# Mutating a nanobody against an SRPBCC domain-containing protein

The target is an SRPBCC domain-containing protein from Actinomycetes.

Target sequence: MSDTQQAEVVEGQADTVEVTALLTHDINHVWHVLTTNDGAAAFLGEGATLGSKGEHWRAADGSHGVWRSYHPMEQVRVSWHASEDAPRSIVDLHLAPAGEQTSVTVRHEPVDDSAGMSARWRAALDRIDALAGD

Starting nanobody (both chains are numbered sequentially): QVQLVESGGGLVQAGGSLRLSCAASGFTLSDYDAAWYRQAPGKEREWVAAIEPDGSSTRYADSVKGRFTISRDNAKNTVYLQMNSLKPEDTAVYYCNVWNDGEDSRLEEYWGQGTQVTVSA

This is the structural model for those sequences.
């Protein structure tokens, strides 16, 4: 095994999870969907509700955090804790136009369980996609 | 070397008023979102109010809407909470929190130590 670069770069430091989906809706529609209570639940999990900057959110699985920024048609940022006493991390949901569609990217950093968090955010993007189709 | 210091708490009769201050030193507050939170004994900390960095927009928890006003004076590096028509249910330690979006999913945030507000019946 001679590829020291892979072992050194990825797993020895704090991990970043980044997942992207292409939604078949324009960016204004996707933003509108995301900035509702149903959109908040689709993004963060059942139980989460949309809030003002600084407002707390909490999902049924015990994850929680604070709504930190809204940049219309560009970005939503929350702080994120896996459980009551878990350390803080940051989750960004970023939108970009992709022709008449929308590219939605979730970035989460730092993450201890990259595979688990990748699966979580993939599922969230699937829920957002489904919600946008309604 | 960053500090946020809340002041202005105290004992007040129901129906009275208090003005809380949150003074920043070691950094420029005008680049930061600001919010007030409160925590009563045995309860979780709850959000009270928030204000945009330039003061252009404010938001309030339903329980304080119409009674409390958040404001800021960026020239004085200070955020305020004017609390009117105080009720015993407003008794809590009040905390100031400020934050700025950093690059690459970084969040720069600071908390004050808190100031006690006690509202007697």
């Amino acid at each position: 095994m001679s590829d020291t670069q892979q072992a050194e770069v990825v797993e020895g430091q704090a991990d970043t999870v980044e997942v992207t989906a292409l939604l078949t809706h324009d960016i204004n529609h996707v933003w509108h969907v995301l900035t509702t209570n149903d959109g908040a639940a689709a993004f963060l999990g059942e139980g989460a509700t949309l809030g003002s900057k600084g407002e707390h959110w909490r999902a049924a699985d015990g994850s929680h955090g604070v709504w930190r920024s809204y940049h219309p048609m560009e970005q939503v940022r929350v702080s994120w804790h896996a459980s009551e006493d878990a350390p803080r991390s940051i989750v960004d949901l970023h939108l970009a136009p992709a022709g008449e569609q929308t590219s939605v990217t979730v970035r989460h950093e730092p993450v201890d369980d990259s595979a688990g968090m990748s699966a979580r955010w993939r599922a969230a993007l699937d829920r957002i996609d489904a919600l946008a189709g309604d | 070397q960053v500090q946020l210091v809340e002041s202005g708490g105290g004992l007040v009769q129901a129906g009275g008023s208090l003005r809380l201050s949150c003074a920043a030193s070691g950094f420029t507050l005008s680049d930061y979102d600001a919010a007030w939170y409160r925590q009563a004994p045995g309860k979780e900390r709850e959000w009270v109010a928030a204000i945009e960095p330039d003061g252009s927009s404010t938001r309030y928890a339903d329980s304080v809407k119409g009674r409390f006003t958040i404001s800021r004076d960026n020239a004085k590096n200070t955020v305020y909470l004017q609390m009117n028509s105080l009720k015993p249910e407003d008794t809590a330690v009040y905390y100031c929190n400020v934050w700025n979006d950093g690059e690459d999913s970084r969040l720069e945030e600071y908390w004050g130590q808190g100031t006690q507000v006690t509202v007697s019946a």

Every structure and binding effect described here is computed, not measured.

## Round 1: Asp101 to Ser

The binder's Asp101, in CDR3, hydrogen-bonds to the target's Ser69 and His71 and forms a salt bridge with its Arg77.

The Ser101 variant is predicted to bind the target better and becomes the working design. Serine gives up the salt bridge and only grazes the target's Arg68, Ser69 and His71, so the contacts do not explain the gain.

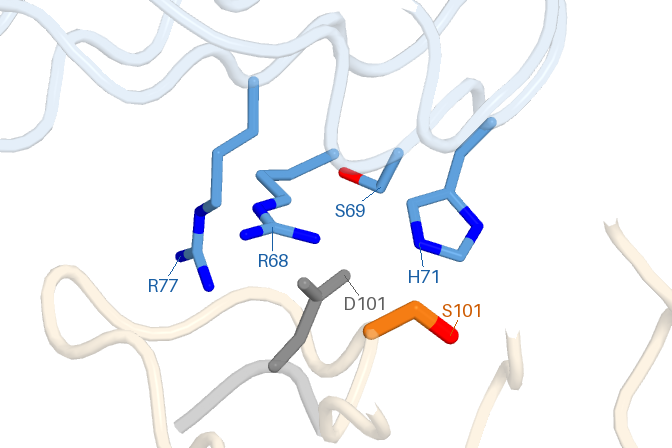
Asp101 to Ser, with the old side chain in gray, the new one in orange, and target Arg68, Ser69, His71 and Arg77 in blue. The close-ups each come from a single predicted structure, whose polar contacts are dashed; the text counts only contacts that most of the models share.

## Round 2: Asp104 to Met and Leu107 to Phe

In CDR3, Asp104 makes a backbone hydrogen bond to the target's Arg77, while Leu107 lies against target Arg68, Arg88 and Ile90.

Modeled together, these mutations appear to enhance binding, and both are carried forward. Phe107 keeps leucine's partners and adds Arg77. Met104 finds no lasting contact, and the binder's Gly102 and Arg106 lose their backbone bonds to Arg77. An aromatic ring suits an arginine-rich surface, which may account for the gain, though neither mutation is tested alone.

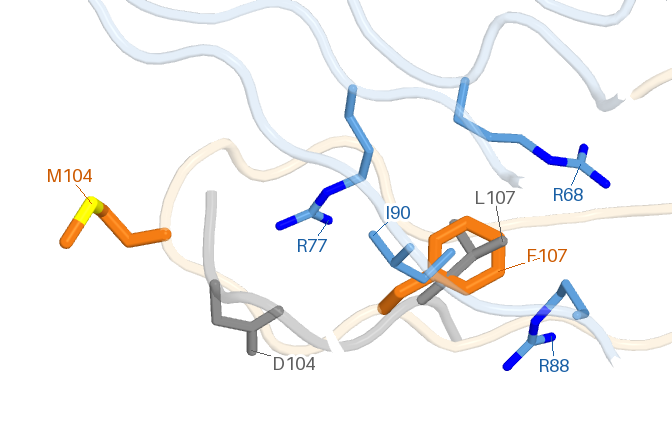
Leu107 to Phe and Asp104 to Met, with target Arg68, Arg77, Arg88 and Ile90.

## Round 3: Asp33 to Gly and Glu103 to Pro

Asp33, in CDR1, forms a salt bridge with the target's Lys53. Glu103, in CDR3, touches target His71, sits near the like-charged Glu74 and makes a backbone hydrogen bond to Gln75.

This variant is expected to lose much of its affinity, so the working design stands. No reliable bound structure emerges. Glycine removes the charge facing Lys53 and proline constrains the loop backbone, so either could be responsible.

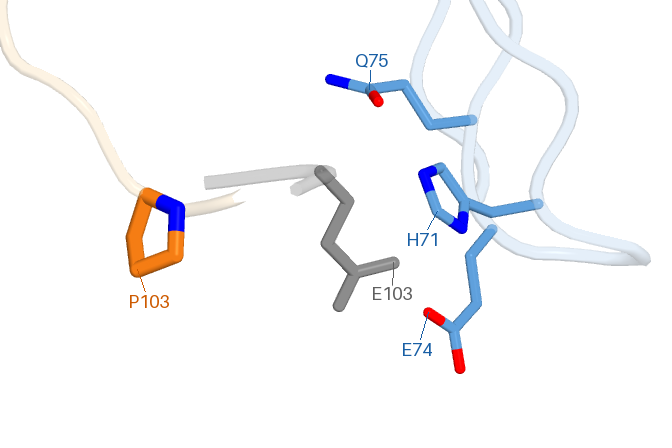
Glu103 to Pro, overlaid on the earlier design's pose, with target His71, Glu74 and Gln75.

## Round 4: Glu52 to Asp and Arg59 to Lys

Both positions belong to CDR2. Glu52 forms a salt bridge with the target's Lys53, and Arg59 rests on target Ser52.

The pair yields a binder predicted to grip the target more firmly, and both mutations join the working design. Asp52 keeps the salt bridge and Lys59 still meets Ser52. The smaller side chains may fit more comfortably while preserving the charges, but the unchanged contacts reveal neither the cause nor which mutation matters.

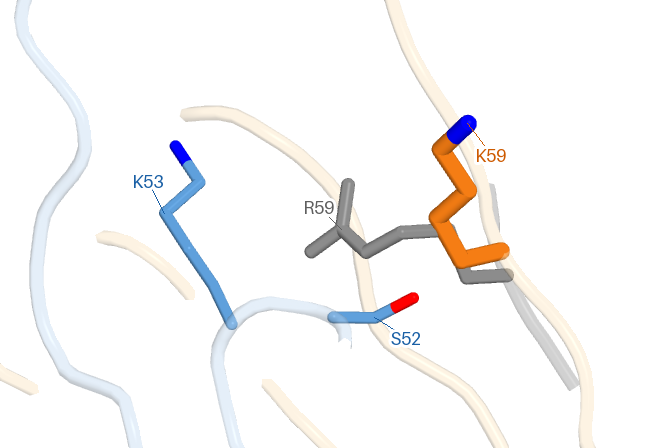
Arg59 to Lys, with target Ser52 and Lys53.

## Round 5: Trp99 to Ser and Glu103 to Tyr

Trp99, in CDR3, lies across the target's Lys53, Gly54 and Arg68 and hydrogen-bonds to the Arg68 backbone. Glu103 contacts target His71, Glu74 and Gln75.

The variant is predicted to bind far worse and is discarded. Its placement on the target is uncertain. Serine cannot cover the surface that tryptophan does, which is a plausible cause, although Tyr103 may contribute.

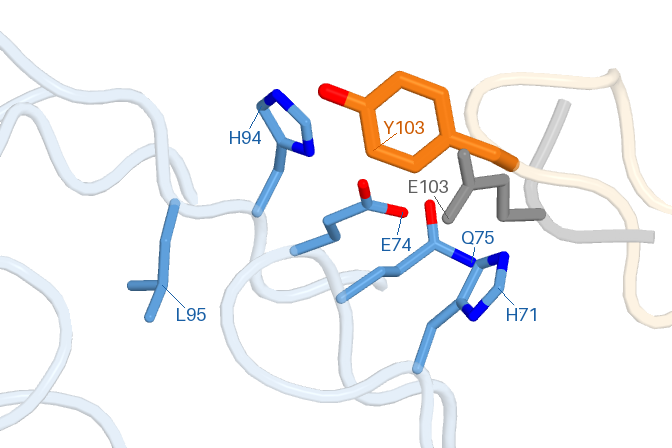
Glu103 to Tyr, with target His71, Glu74, Gln75, His94 and Leu95.

## Round 6: Ser101 to Arg

In the working design, Ser101 makes a backbone hydrogen bond to the target's His71.

In the model, this mutation appears to impair binding severely, and serine stays. The binder shifts, Arg101 ends up near the target's Lys53, and the binder's Glu103 loses contact with target His71 and Glu74. A long, positive side chain probably fits poorly beside a surface already rich in lysine and arginine.

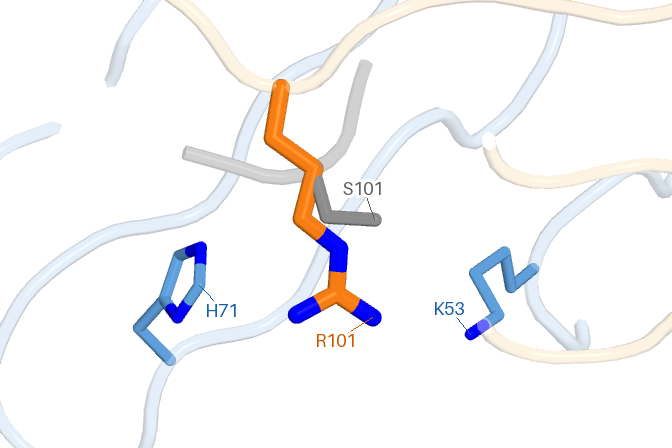
Ser101 to Arg, with target Lys53 and His71.

## Round 7: Gly102 to Val and Ser105 to Arg

In CDR3, Gly102 brushes the target's His71 and Arg77, and Ser105 makes a backbone hydrogen bond to that arginine.

The variant is expected to lose a great deal of affinity and is set aside. The prediction gives no trustworthy complex. Branched valine might restrict the loop, or Arg105 might be repelled by target Arg77, but the two effects cannot be separated.

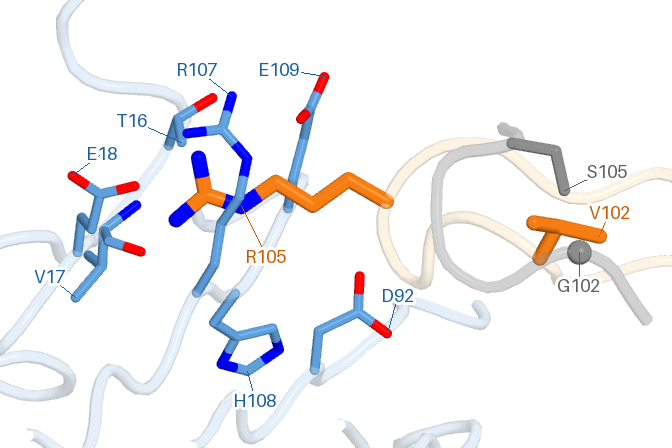
Ser105 to Arg and Gly102 to Val, overlaid on the earlier design's pose, with target residues including Glu18, Asp92 and Arg107.

## Round 8: Ser101 to Asp and Phe107 to Tyr

Ser101 has its backbone bond to the target's His71, and Phe107 sits against target Arg68, Arg77, Arg88 and Ile90.

These mutations yield a binder predicted to grip about as firmly as the working design, and neither is kept. Asp101 regains its salt bridge with Arg77, while Tyr107 keeps the ring's contacts and adds a hydrogen bond to Arg68. The pose moves: the binder's Gly102 bonds to Arg77 and its Met104 reaches target Ile90 and Asp92, but its Glu103 leaves His71 and Glu74. Gains and losses may roughly cancel.

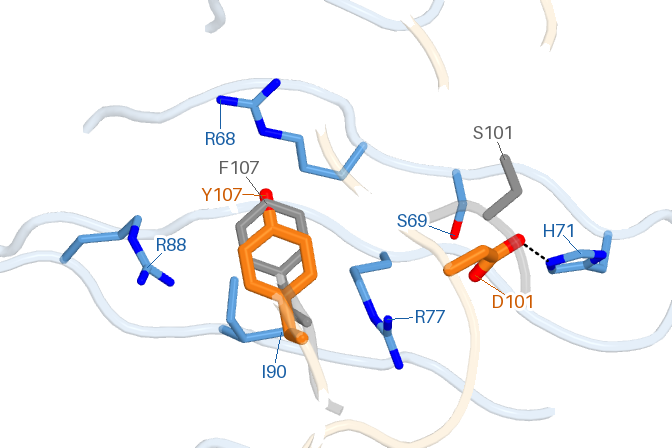
Phe107 to Tyr and Ser101 to Asp, with target Arg68, Ser69, His71, Arg77, Arg88 and Ile90.

## Round 9: Ser105 to Gln

The binder's Ser105 meets the target's Arg77 through a backbone hydrogen bond.

The Gln105 variant is predicted to bind about as well, so serine remains. Glutamine makes the same bond and adds nothing else. A backbone contact probably leaves room for more than one neutral, polar side chain.

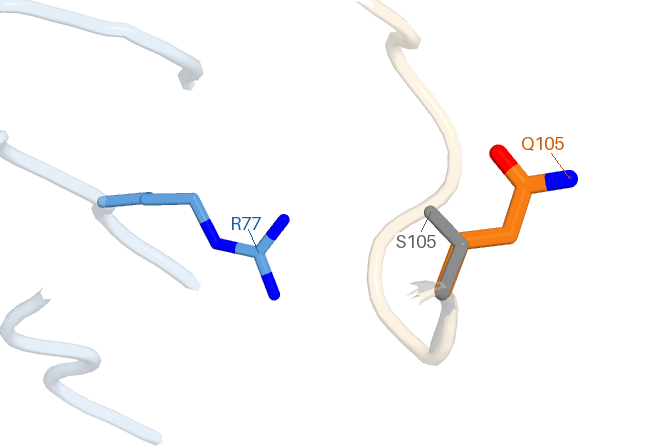
Ser105 to Gln, with target Arg77.

## Round 10: Phe107 to Asp

The ring of Phe107 contacts the target's Ile90 and three of its arginines, Arg68, Arg77 and Arg88.

As modeled, aspartate appears to weaken binding sharply, and phenylalanine is retained. Asp107 does form salt bridges with Arg68 and Arg88, but the binder's Asn97 loses its hydrogen bond to Arg68. This patch seems to reward a broad, largely nonpolar side chain more than an opposite charge, perhaps because pulling a carboxylate out of water next to Ile90 is costly.

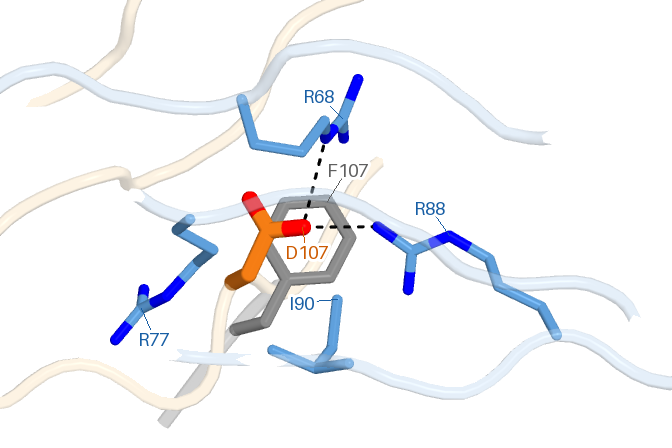
Phe107 to Asp, with target Arg68, Arg77, Arg88 and Ile90.

## Round 11: Glu103 to Ser

Glu103 lies against the target's His71, Glu74 and Gln75, placing two negative charges close together, and makes a backbone bond to Gln75.

The Ser103 variant is expected to roughly keep the affinity of the working design, and it is not adopted. Serine replaces the like-charge pairing with a hydrogen bond to Glu74 and preserves the bond to Gln75. The apparent repulsion probably costs little.

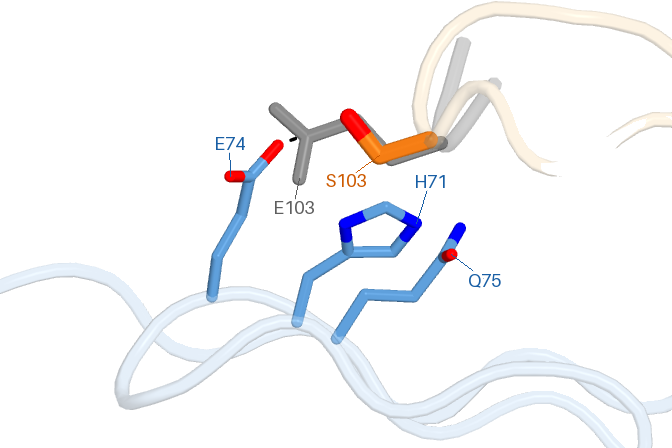
Glu103 to Ser, with target His71, Glu74 and Gln75.

## Round 12: Ala50 to Gln and Gly102 to Asp

Ala50, in CDR2, only just reaches the target's Lys53, and Gly102 has light contact with target His71 and Arg77.

The pair yields a binder predicted to grip far less firmly, and both mutations are dropped. No dependable pose is found. Glutamine could crowd Lys53, or aspartate could disturb the CDR3 loop, but the slight original contacts settle neither possibility.

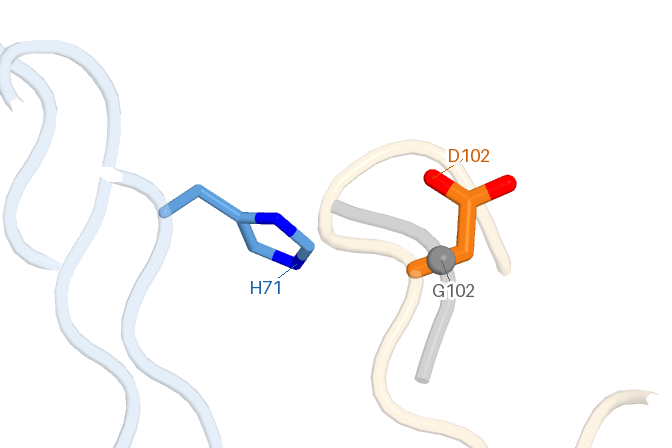
Gly102 to Asp, overlaid on the earlier design's pose, with target His71.

## Round 13: Ser101 to Ala and Gly102 to Gln

Ser101 makes its backbone bond to the target's His71, which the neighboring Gly102 skims along with target Arg77.

This variant is predicted to bind about as well, leaving the working design unchanged. Ala101 keeps the backbone bond, and Gln102 just grazes His71. The serine hydroxyl therefore looks dispensable, and position 102 need not be glycine, at least beside alanine.

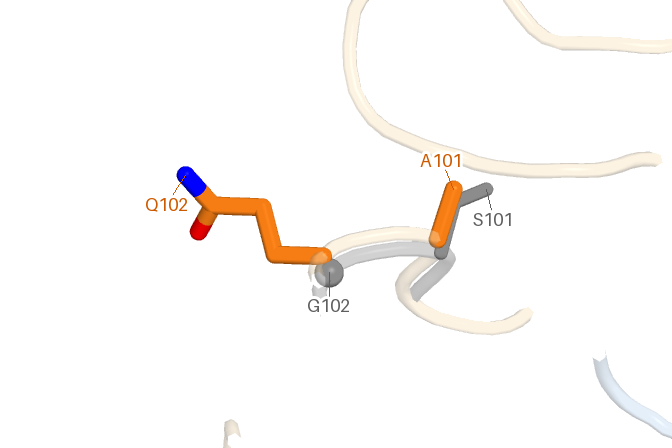
Ser101 to Ala and Gly102 to Gln, with no target residue near enough to be drawn.

## Round 14: Glu103 to Arg

This mutation reverses the charge of Glu103, which lies beside the target's Glu74 and also contacts its His71 and Gln75.

The modeled change appears to leave binding essentially unaffected, so glutamate stays. Arg103 forms a salt bridge with Glu74 and retains the backbone bond to Gln75. Since negative, neutral and positive residues fare alike, that shared bond probably matters more than charge.

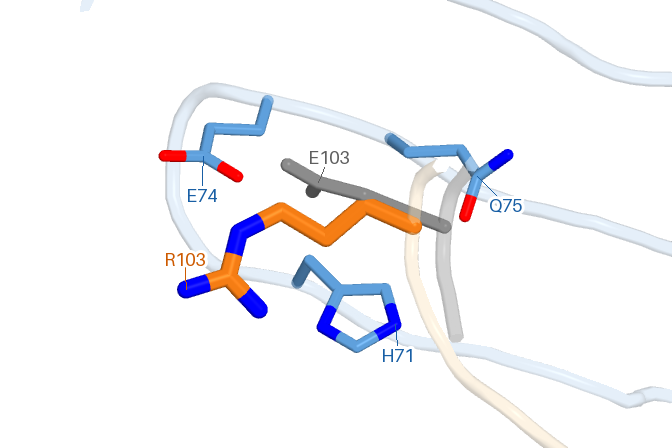
Glu103 to Arg, with target His71, Glu74 and Gln75.

## Round 15: Trp99 to Tyr

Trp99 covers the target's Lys53, Gly54 and Arg68 and hydrogen-bonds to the backbone of Arg68.

The Tyr99 variant is expected to suffer a large loss of affinity, and tryptophan is kept. The binder can no longer be placed with confidence. As this is a single mutation, an aromatic ring alone seems insufficient: the site probably needs the indole's larger face and the position of its NH donor.

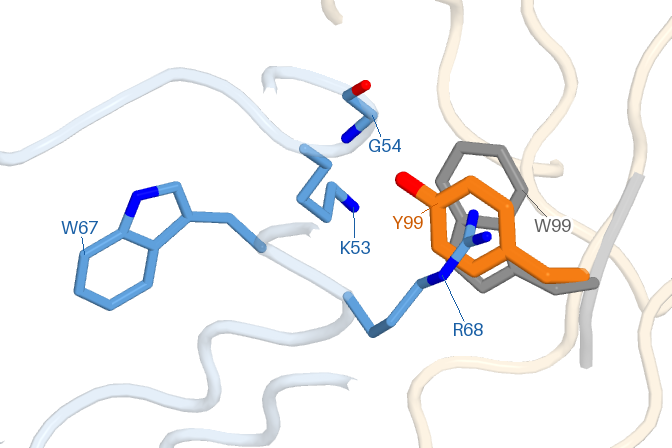
Trp99 to Tyr, overlaid on the earlier design's pose, with target Lys53, Gly54, Trp67 and Arg68.

## Round 16: Asp33 to Glu and Glu109 to Tyr

Asp33 pairs with the target's Lys53, while the binder's Glu109, in CDR3, forms salt bridges with target Arg68 and Arg88.

The two mutations yield a binder predicted to hold the target much less firmly, and neither is kept. There is no convincing bound structure to inspect. Tyrosine removes the charge behind two salt bridges, and the longer Glu33 may fit Lys53 poorly, so either or both could be at fault.

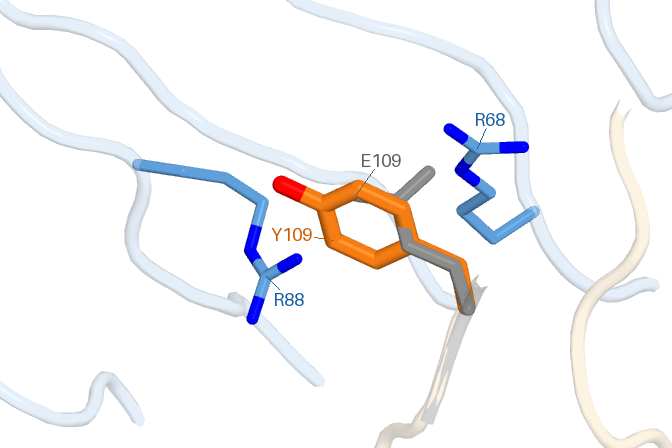
Glu109 to Tyr, overlaid on the earlier design's pose, with target Arg68 and Arg88.

## The resulting design

The best design overall comes from round 4 and carries Asp52, Lys59, Ser101, Met104 and Phe107. It is predicted to bind far better than the starting nanobody, with a confidently modeled interface.

Final sequence: QVQLVESGGGLVQAGGSLRLSCAASGFTLSDYDAAWYRQAPGKEREWVAAIDPDGSSTKYADSVKGRFTISRDNAKNTVYLQMNSLKPEDTAVYYCNVWNSGEMSRFEEYWGQGTQVTVSA

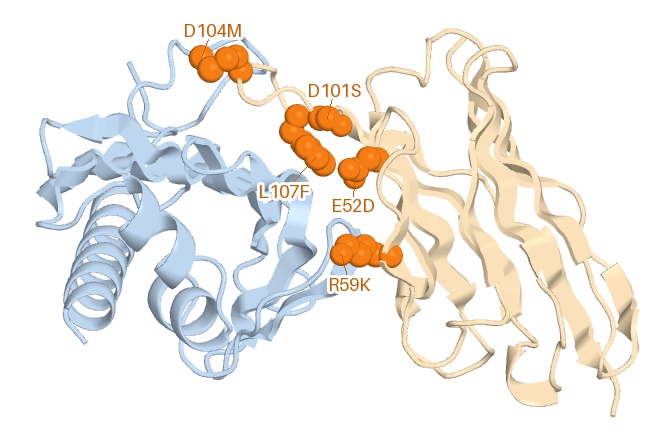
The final complex, with the target in pale blue, the binder in pale orange and the side chains that differ from the start as orange spheres.

## What this target wants from a binder

The predictions favor large ring systems against the target's basic strand surface. The binder's Trp99 covers Lys53, Gly54 and Arg68, and even tyrosine is a poor substitute. Position 107 favors an aromatic ring against the target's three arginines and Ile90.

Around these anchors, the models retain acidic partners: binder Asp33 and Asp52 for target Lys53, and binder Glu109 for target Arg68 and Arg88, though their separate contributions are not isolated. The binder's Asn97 also bonds to Arg68, and its framework residues Tyr37 and Trp47, never mutated here, cover the target from Ser52 to His56.

Binder positions 101, 103 and 105 make backbone bonds to target His71, Gln75 and Arg77, respectively. A small, neutral residue suits 101, position 103 accepts either charge or serine, and 105 accepts serine or glutamine.

The predictions argue against shrinking Trp99, placing arginine at 101 or trading the ring at 107 for aspartate. They also give no reason to chase salt bridges for their own sake, since none of the variants that add one is predicted to bind better.